Side-chain variants of a minibinder against an actinomycete HIT protein

The starting design was an 89-residue helical minibinder, modelled against a histidine triad (HIT) family protein from Actinomycetes.

Target: MGPDCYCDEVIPGKIEVEVLAQTENTLAFRPPLPGFGTDHVIVIPTRHVSSLLDLDDDLALELLATVKTVAAQAVDQHGGCQVLTTLGSEQHNRHLHWHVAVGGESPVS

Starting design: SSEKKRRILKILDELIAGYGDAFREFRRIVEEKVEKALKKGLNYSEVAREVIREVERYGSKNGKRWAMYLEYRYVLYKLLKALEELDRQ

Predicted complex (target, then binder):
Amino acid sequence: MGPDCYCDEVIPGKIEVEVLAQTENTLAFRPPLPGFGTDHVIVIPTRHVSSLLDLDDDLALELLATVKTVAAQAVDQHGGCQVLTTLGSEQHNRHLHWHVAVGGESPVS
Amino acid sequence: SSEKKRRILKILDELIAGYGDAFREFRRIVEEKVEKALKKGLNYSEVAREVIREVERYGSKNGKRWAMYLEYRYVLYKLLKALEELDRQ
């Protein structure tokens, strides 16, 4: 189990990321360096939640609203996108995060 | 150079500490690309940039999802910043 770089580096501002959207308890940002597809955005709760299975209802609604905001922008600009999160043995980092990406390689395809 | 390689890998190992086996293959590939870049005579910053490019290429070609996960991009980013600082000294 690796460290939580979201809580330890991104949220406190120790790594510079392009912030696309922010609410009281959520953050959407582009990871540093180019990579996964076009316009890759990661959406997270700003407190530690291990996975989708541990998410309370109020934070779930807030998080989904942020995901929808980012995804709507991607659809508007590029015609479409993927929205995904992983669980269990497929989840690499144990801080809940959603990926929004255009044309990236799918982890399940 | 042997000394530059050792310094770079020490920094890398500090950055991936605590991730266990998840970074084993990544670490091996980064070492390969570091050695290759150093044989070209590149300075620290140039090594970092070449390694970032070559590791992404390797991952894509071999079906590794490194570019998708923040931890790998974060490690590469921090390596770049550390190596840029070494060039400023």
């Amino acid at each position: 189990m690796g460290p939580d770089c979201y809580c330890d580096e991104v949220i406190p501002g120790k790594i510079e990321v392009e912030v696309l959207a922010q609410t009281e308890n959520t953050l959407a940002f582009r990871p540093p360096l180019p990579g996964f597809g076009t316009d890759h955005v990661i959406v997270i709760p700003t407190r530690h939640v291990s996975s989708l299975l541990d998410l309370d209802d109020d934070l779930a609604l807030e998080l989904l609203a942020t995901v929808k905001t980012v995804a709507a922008q991607a659809v508007d600009q590029h015609g479409g996108c993927q929205v995904l999160t992983t669980l269990g043995s497929e989840q690499h980092n144990r801080h809940l995060h959603w990926h929004v990406a255009v044309g990236g390689e799918s982890p399940v395809s | 150079s042997s000394e530059k390689k050792r310094r770079i890998l020490k920094i890398l190992d500090e950055l991936i500490a605590g991730y266990g086996d998840a970074f084993r293959e990544f670490r091996r590939i980064v070492e390969e690309k570091v050695e290759k870049a150093l044989k070209k005579g590149l300075n620290y910053s140039e090594v970092a940039r070449e390694v970032i490019r070559e590791v992404e290429r390797y991952g894509s070609k071999n079906g590794k999802r490194w570019a998708m996960y923040l931890e790998y991009r974060y490690v590469l980013y921090k390596l770049l910043k550390a190596l840029e600082e070494l060039d400023r000294q």

All structures and binding effects described here were computed, and none was measured.

The binder sat on the target mainly through helix 4 and the loop before it. From the loop, Met68 lay against target Phe36, Leu84 and His99. From the helix, Leu70 met target Cys5, Tyr6, Phe29 and Pro31, while Glu71, Arg73 and Tyr74 supplied hydrogen bonds. Helices 1 and 3 made smaller contacts. Each variant was compared with the working design, the best up to that point, beginning with this one.

1. A17S, in helix 1, was predicted to be tolerated. Ala17 had only grazed target Pro3, and serine held no lasting contact. A backbone hydrogen bond appeared between binder Gly18 and target Gly2 without evident benefit, and Ala17 stayed.

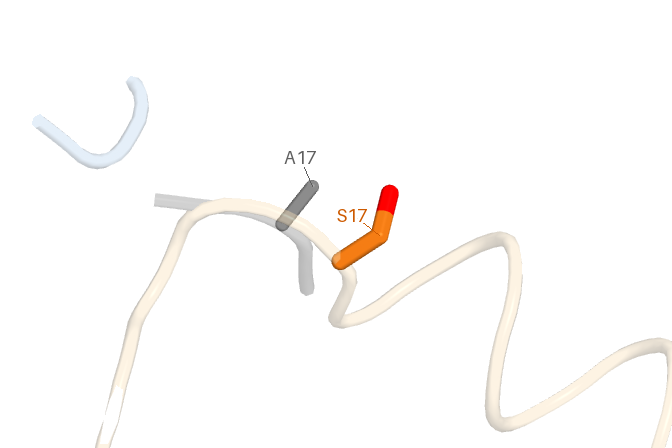
Close-up of A17S, with the old side chain gray and the new one orange; target residues, otherwise blue, are too distant to be drawn. Only one of the repeated predictions is pictured each time, with dashes for its possible hydrogen bonds; the text counts only contacts that most of the models share.

2. M68S, in the loop before helix 4, was predicted to be damaging and was dropped. Methionine had rested on target Phe36, Leu84 and His99, whereas the serine variant could not be placed reliably. A short polar side chain probably could not fill this largely hydrophobic site.

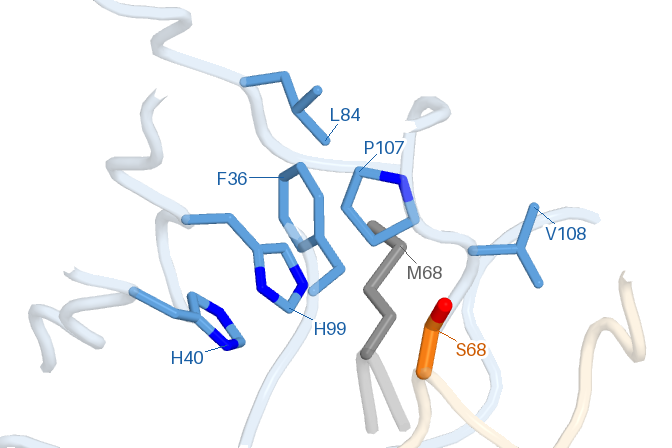
M68S with target Phe36, His40, Leu84, His99, Pro107 and Val108.

3. E56F, in helix 3, came out ahead in the prediction and entered the working design. Glutamate had no stable partner, and phenylalanine only brushed target Pro34 and Gly35. Elsewhere, binder Ser60 gained a hydrogen bond to target Glu105 and binder Glu71 reached target Cys5, while binder Tyr74 and Tyr77 lost target Glu9 and Ile15, respectively. The benefit may have come partly from this resettling.

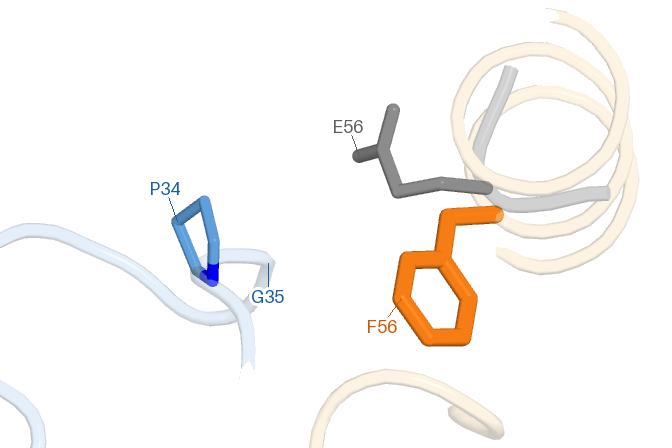
E56F beside target Pro34 and Gly35.

4. Y19F, in helix 1, left predicted binding about the same and was not kept. Tyrosine lay on target Met1 in the working design, and phenylalanine met target Gly2, Pro3 and Cys5 instead. The hydroxyl appeared dispensable.

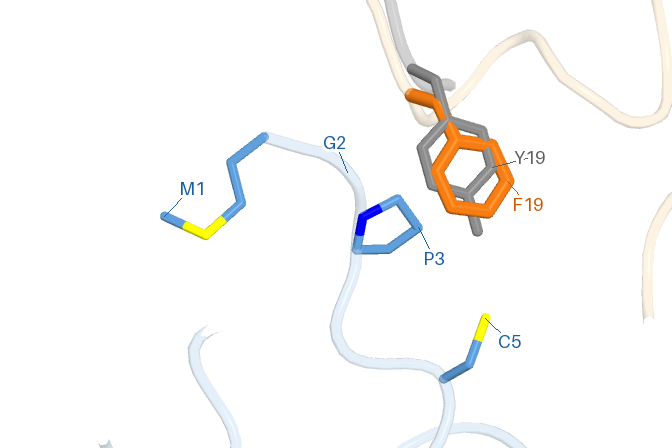
Y19F with target Met1, Gly2, Pro3 and Cys5.

5. F56M gave a poorer predicted binder, so Phe56 remained in helix 3. The ring had lightly touched target Pro34 and Gly35, and with methionine no dependable binding arrangement emerged. Since phenylalanine also outdid glutamate, a flat, rigid ring may suit this target loop better than a flexible chain.

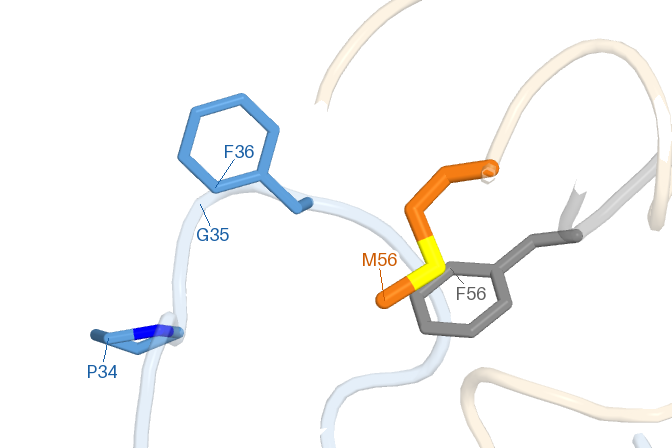
F56M near target Pro34, Gly35 and Phe36.

6. Y74L, in helix 4, was computed to be favorable and was carried forward. Tyrosine had contacted target Met1 and Ile15; leucine kept Ile15 and exchanged Met1 for Cys5 and Pro32. Binder Phe56 also settled onto target Gly35, and binder Lys78 formed a salt bridge with target Glu9. The smaller hydrophobic side chain plausibly let the helix seat better.

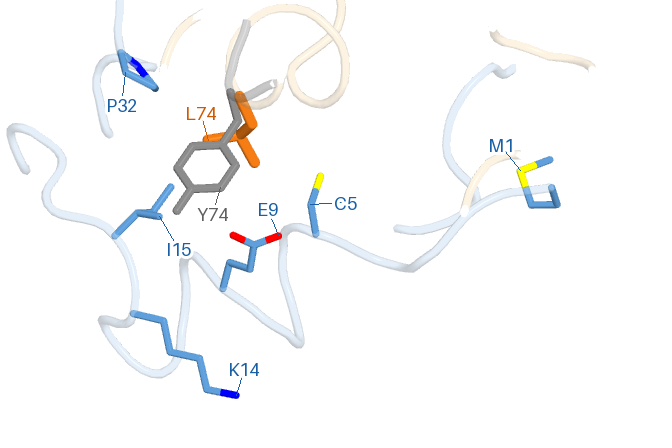
Y74L among target Met1, Cys5, Glu9, Lys14, Ile15 and Pro32.

7. L70M, in helix 4, was predicted to bind worse, and Leu70 stayed. Methionine retained leucine's target partners, Cys5, Tyr6, Phe29 and Pro31, and added Pro32 and Ile42, but binder Glu71 came off target Cys5. Compact, branched leucine may have fitted this pocket better despite reaching less of it.

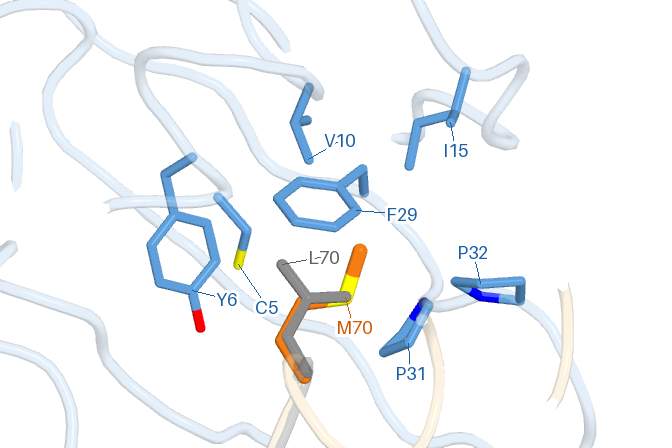
L70M with target Cys5, Tyr6, Val10, Ile15, Phe29, Pro31 and Pro32.

8. K78A, farther along helix 4, came out behind in the prediction and was set aside. The salt bridge to target Glu9 disappeared, and alanine offered nothing in its place. This suggested that the charge pair contributed to the modelled interface.

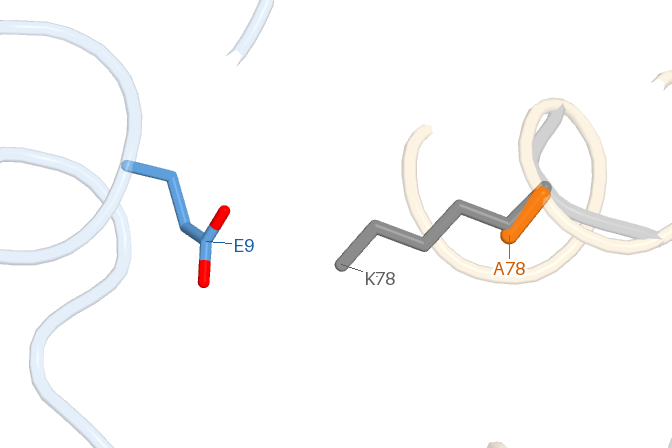
K78A opposite target Glu9.

9. Y72I, in helix 4, was computed to be neutral and was not adopted. Tyrosine had leaned on target His92, while isoleucine had no consistent partner. Target Phe36 traded binder Met68 for binder Ile52, Arg53 and Phe56, and target Gly35 lost binder Phe56 and Ala67. The gains and losses may have cancelled.

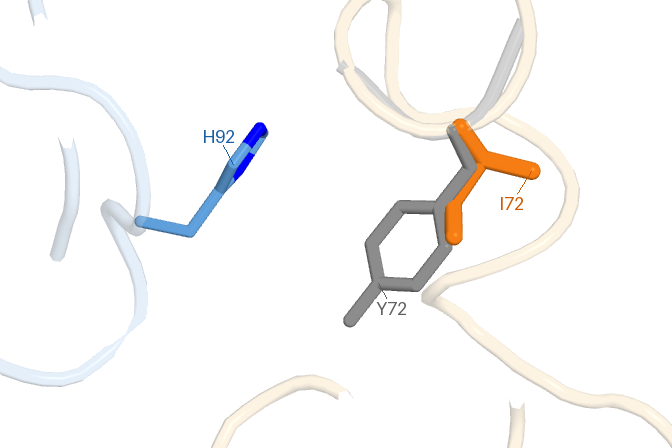
Y72I beside target His92.

10. L80V, in helix 4, made little difference to the prediction, and Leu80 was retained. Leucine had just skimmed target Leu33, and valine made no persistent contact, as fits a position at the margin of the interface.

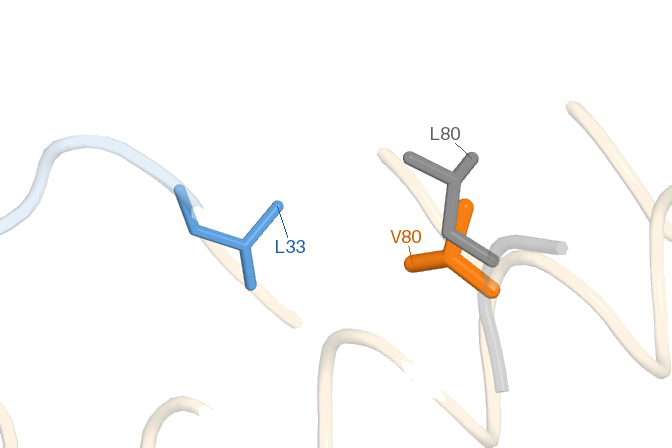
L80V near target Leu33.

11. A67L, in the loop, was computed to be unfavorable and was discarded. Alanine had sat against target Gly35, whereas leucine only grazed target His40. Binder Met68 lost target Phe36 and Leu84, binder Phe56 moved from target Gly35 to Leu33 and Phe36, and binder Ile52 also met Phe36. Disturbed packing around Met68 was a likely cost.

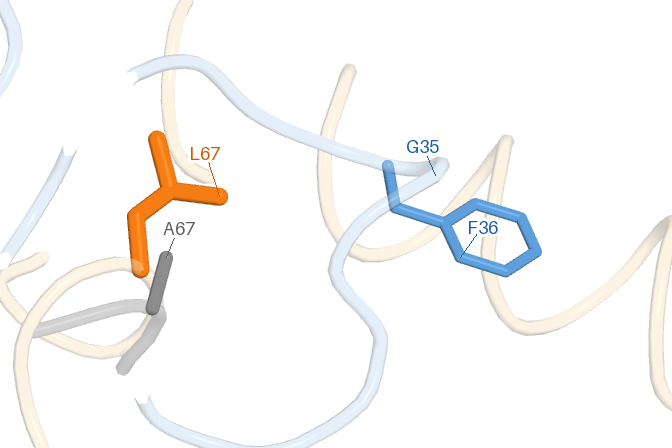
A67L with target Gly35 and Phe36.

12. Y69D, in the same loop, was predicted to be advantageous and joined the working design. Tyrosine had rested against target His92, and aspartate hydrogen-bonded to it. Binder Arg65 gained contact with that histidine and a hydrogen bond to the backbone of target Glu90, while binder Leu70 reached target Ile42. A short hydrogen-bond acceptor seemed to suit the imidazole better than a bulky ring.

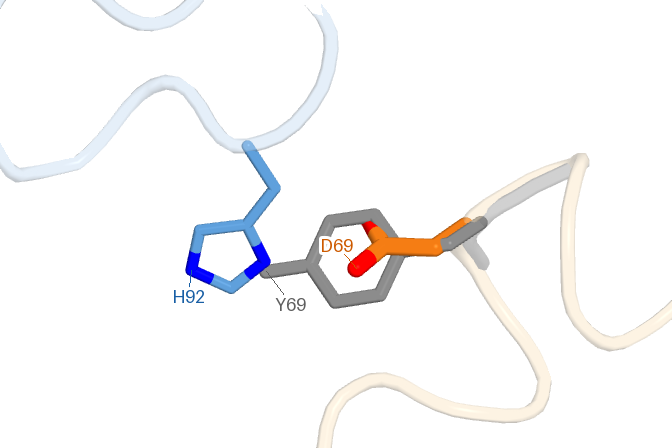
Y69D beside target His92.

13. R73N, in helix 4, produced a better predicted binder and was kept. Like arginine, asparagine touched target Pro31 and hydrogen-bonded to the backbone of target Leu33. It added packing against Leu33 but gave up the hydrogen bond to target His40, and binder Leu74 lost target Ile15. The contacts alone did not explain the gain, though a shorter side chain may cost less to hold in place.

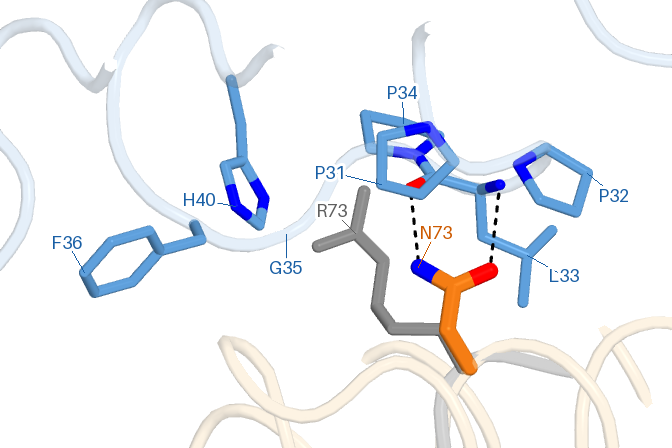
R73N with target Pro31 through Phe36, and His40.

14. A67K, in the loop, was predicted to be tolerated but was not carried forward. Alanine by then touched target Gly35 and Phe36; lysine kept Gly35 and made a backbone-to-backbone hydrogen bond with Phe36. Binder Asp69 gained packing against target His92. These gains were perhaps offset as binder Phe56 left target Gly35 and binder Ser60 lost its bond to target Glu105.

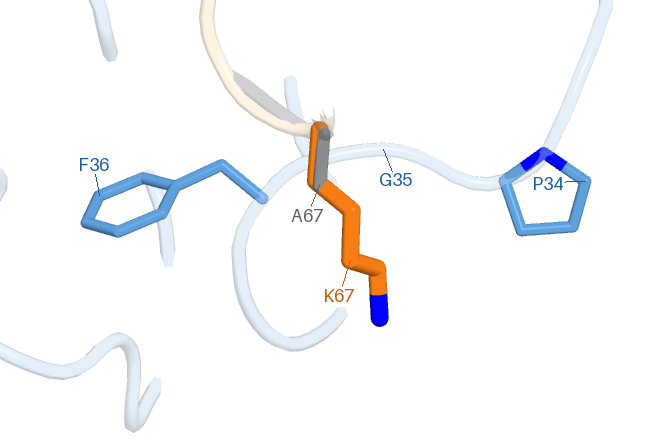
A67K near target Pro34, Gly35 and Phe36.

15. A67W was predicted to bind worse, so alanine stayed in the loop. Tryptophan preserved the contacts with target Gly35 and Phe36, but binder Ser60, Arg65 and Met68 lost target Glu105, His92 and Pro107, respectively. Taken with leucine and lysine, this suggested that the site accepted a slender, flexible chain more readily than branched or aromatic bulk.

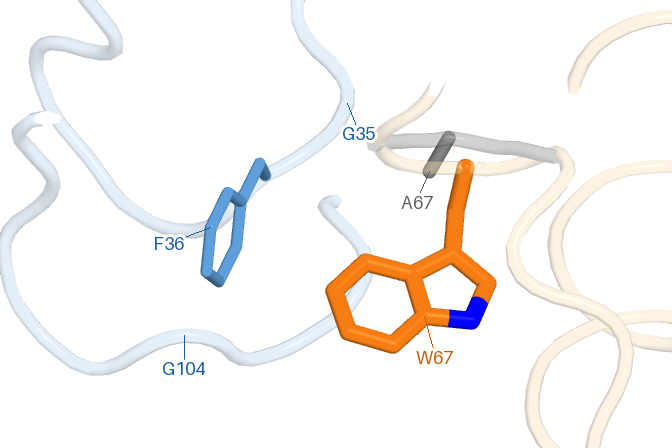
A67W with target Gly35, Phe36 and Gly104.

16. E71I, in helix 4, was predicted to be damaging and was not kept. Glutamate had touched target Cys5 and Asn93 and hydrogen-bonded to the latter, while isoleucine held only Cys5. The bond from binder Ser60 to target Glu105 also went. New packing by binder Phe56 on target Leu33 and binder Leu74 on target Ile15 apparently did not make up for the lost polar contacts.

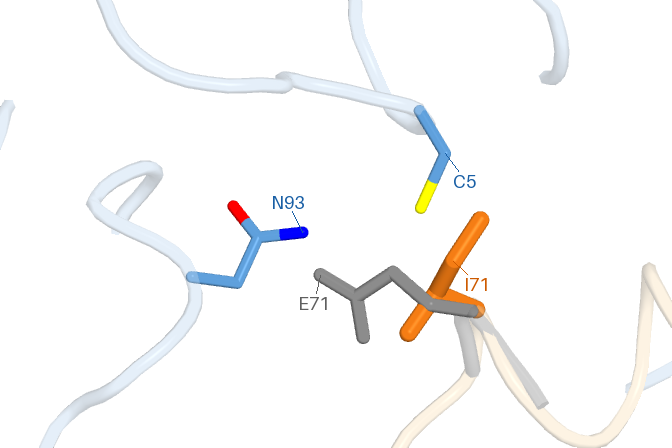
E71I with target Cys5 and Asn93.

The best design of the series carried E56F, Y74L, Y69D and R73N, and was predicted to bind far better than the start, with a confidently modelled interface.

Final design: SSEKKRRILKILDELIAGYGDAFREFRRIVEEKVEKALKKGLNYSEVAREVIREVFRYGSKNGKRWAMDLEYNLVLYKLLKALEELDRQ

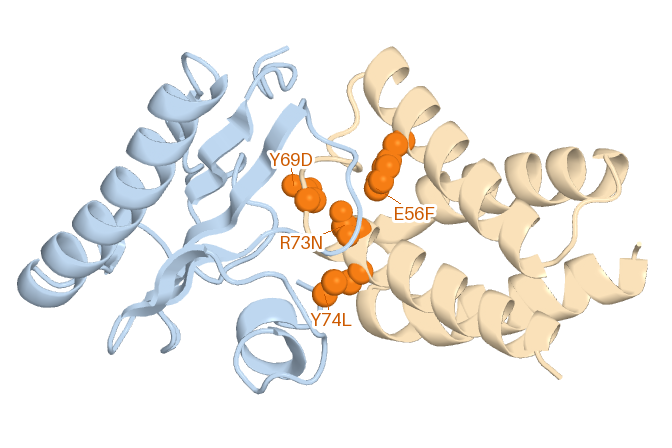
The whole final complex, with the target pale blue, the binder pale orange and the side chains that differ from the start as orange spheres.

For this target, the predictions favored a closely fitted hydrophobic center. That meant binder Met68 against target Phe36, Leu84 and His99, binder Leu70 in the pocket around target Tyr6 and Phe29, and binder Leu74 on target Cys5 and Pro32. An aromatic ring at binder position 56 was preferred beside target Gly35.

Around that center they favored polar side chains with specific partners: binder Asp69 with target His92, Glu71 with target Asn93, Asn73 with the backbone of target Leu33, and Lys78 with target Glu9. Binder positions 17, 19, 72 and 80 each tolerated the one substitution tried, and position 67 accepted alanine or lysine.

The predictions argued against a small polar residue at binder position 68, methionine at 56 or 70, leucine or tryptophan at 67, and nonpolar replacements that remove the hydrogen bond at 71 or the salt bridge at 78.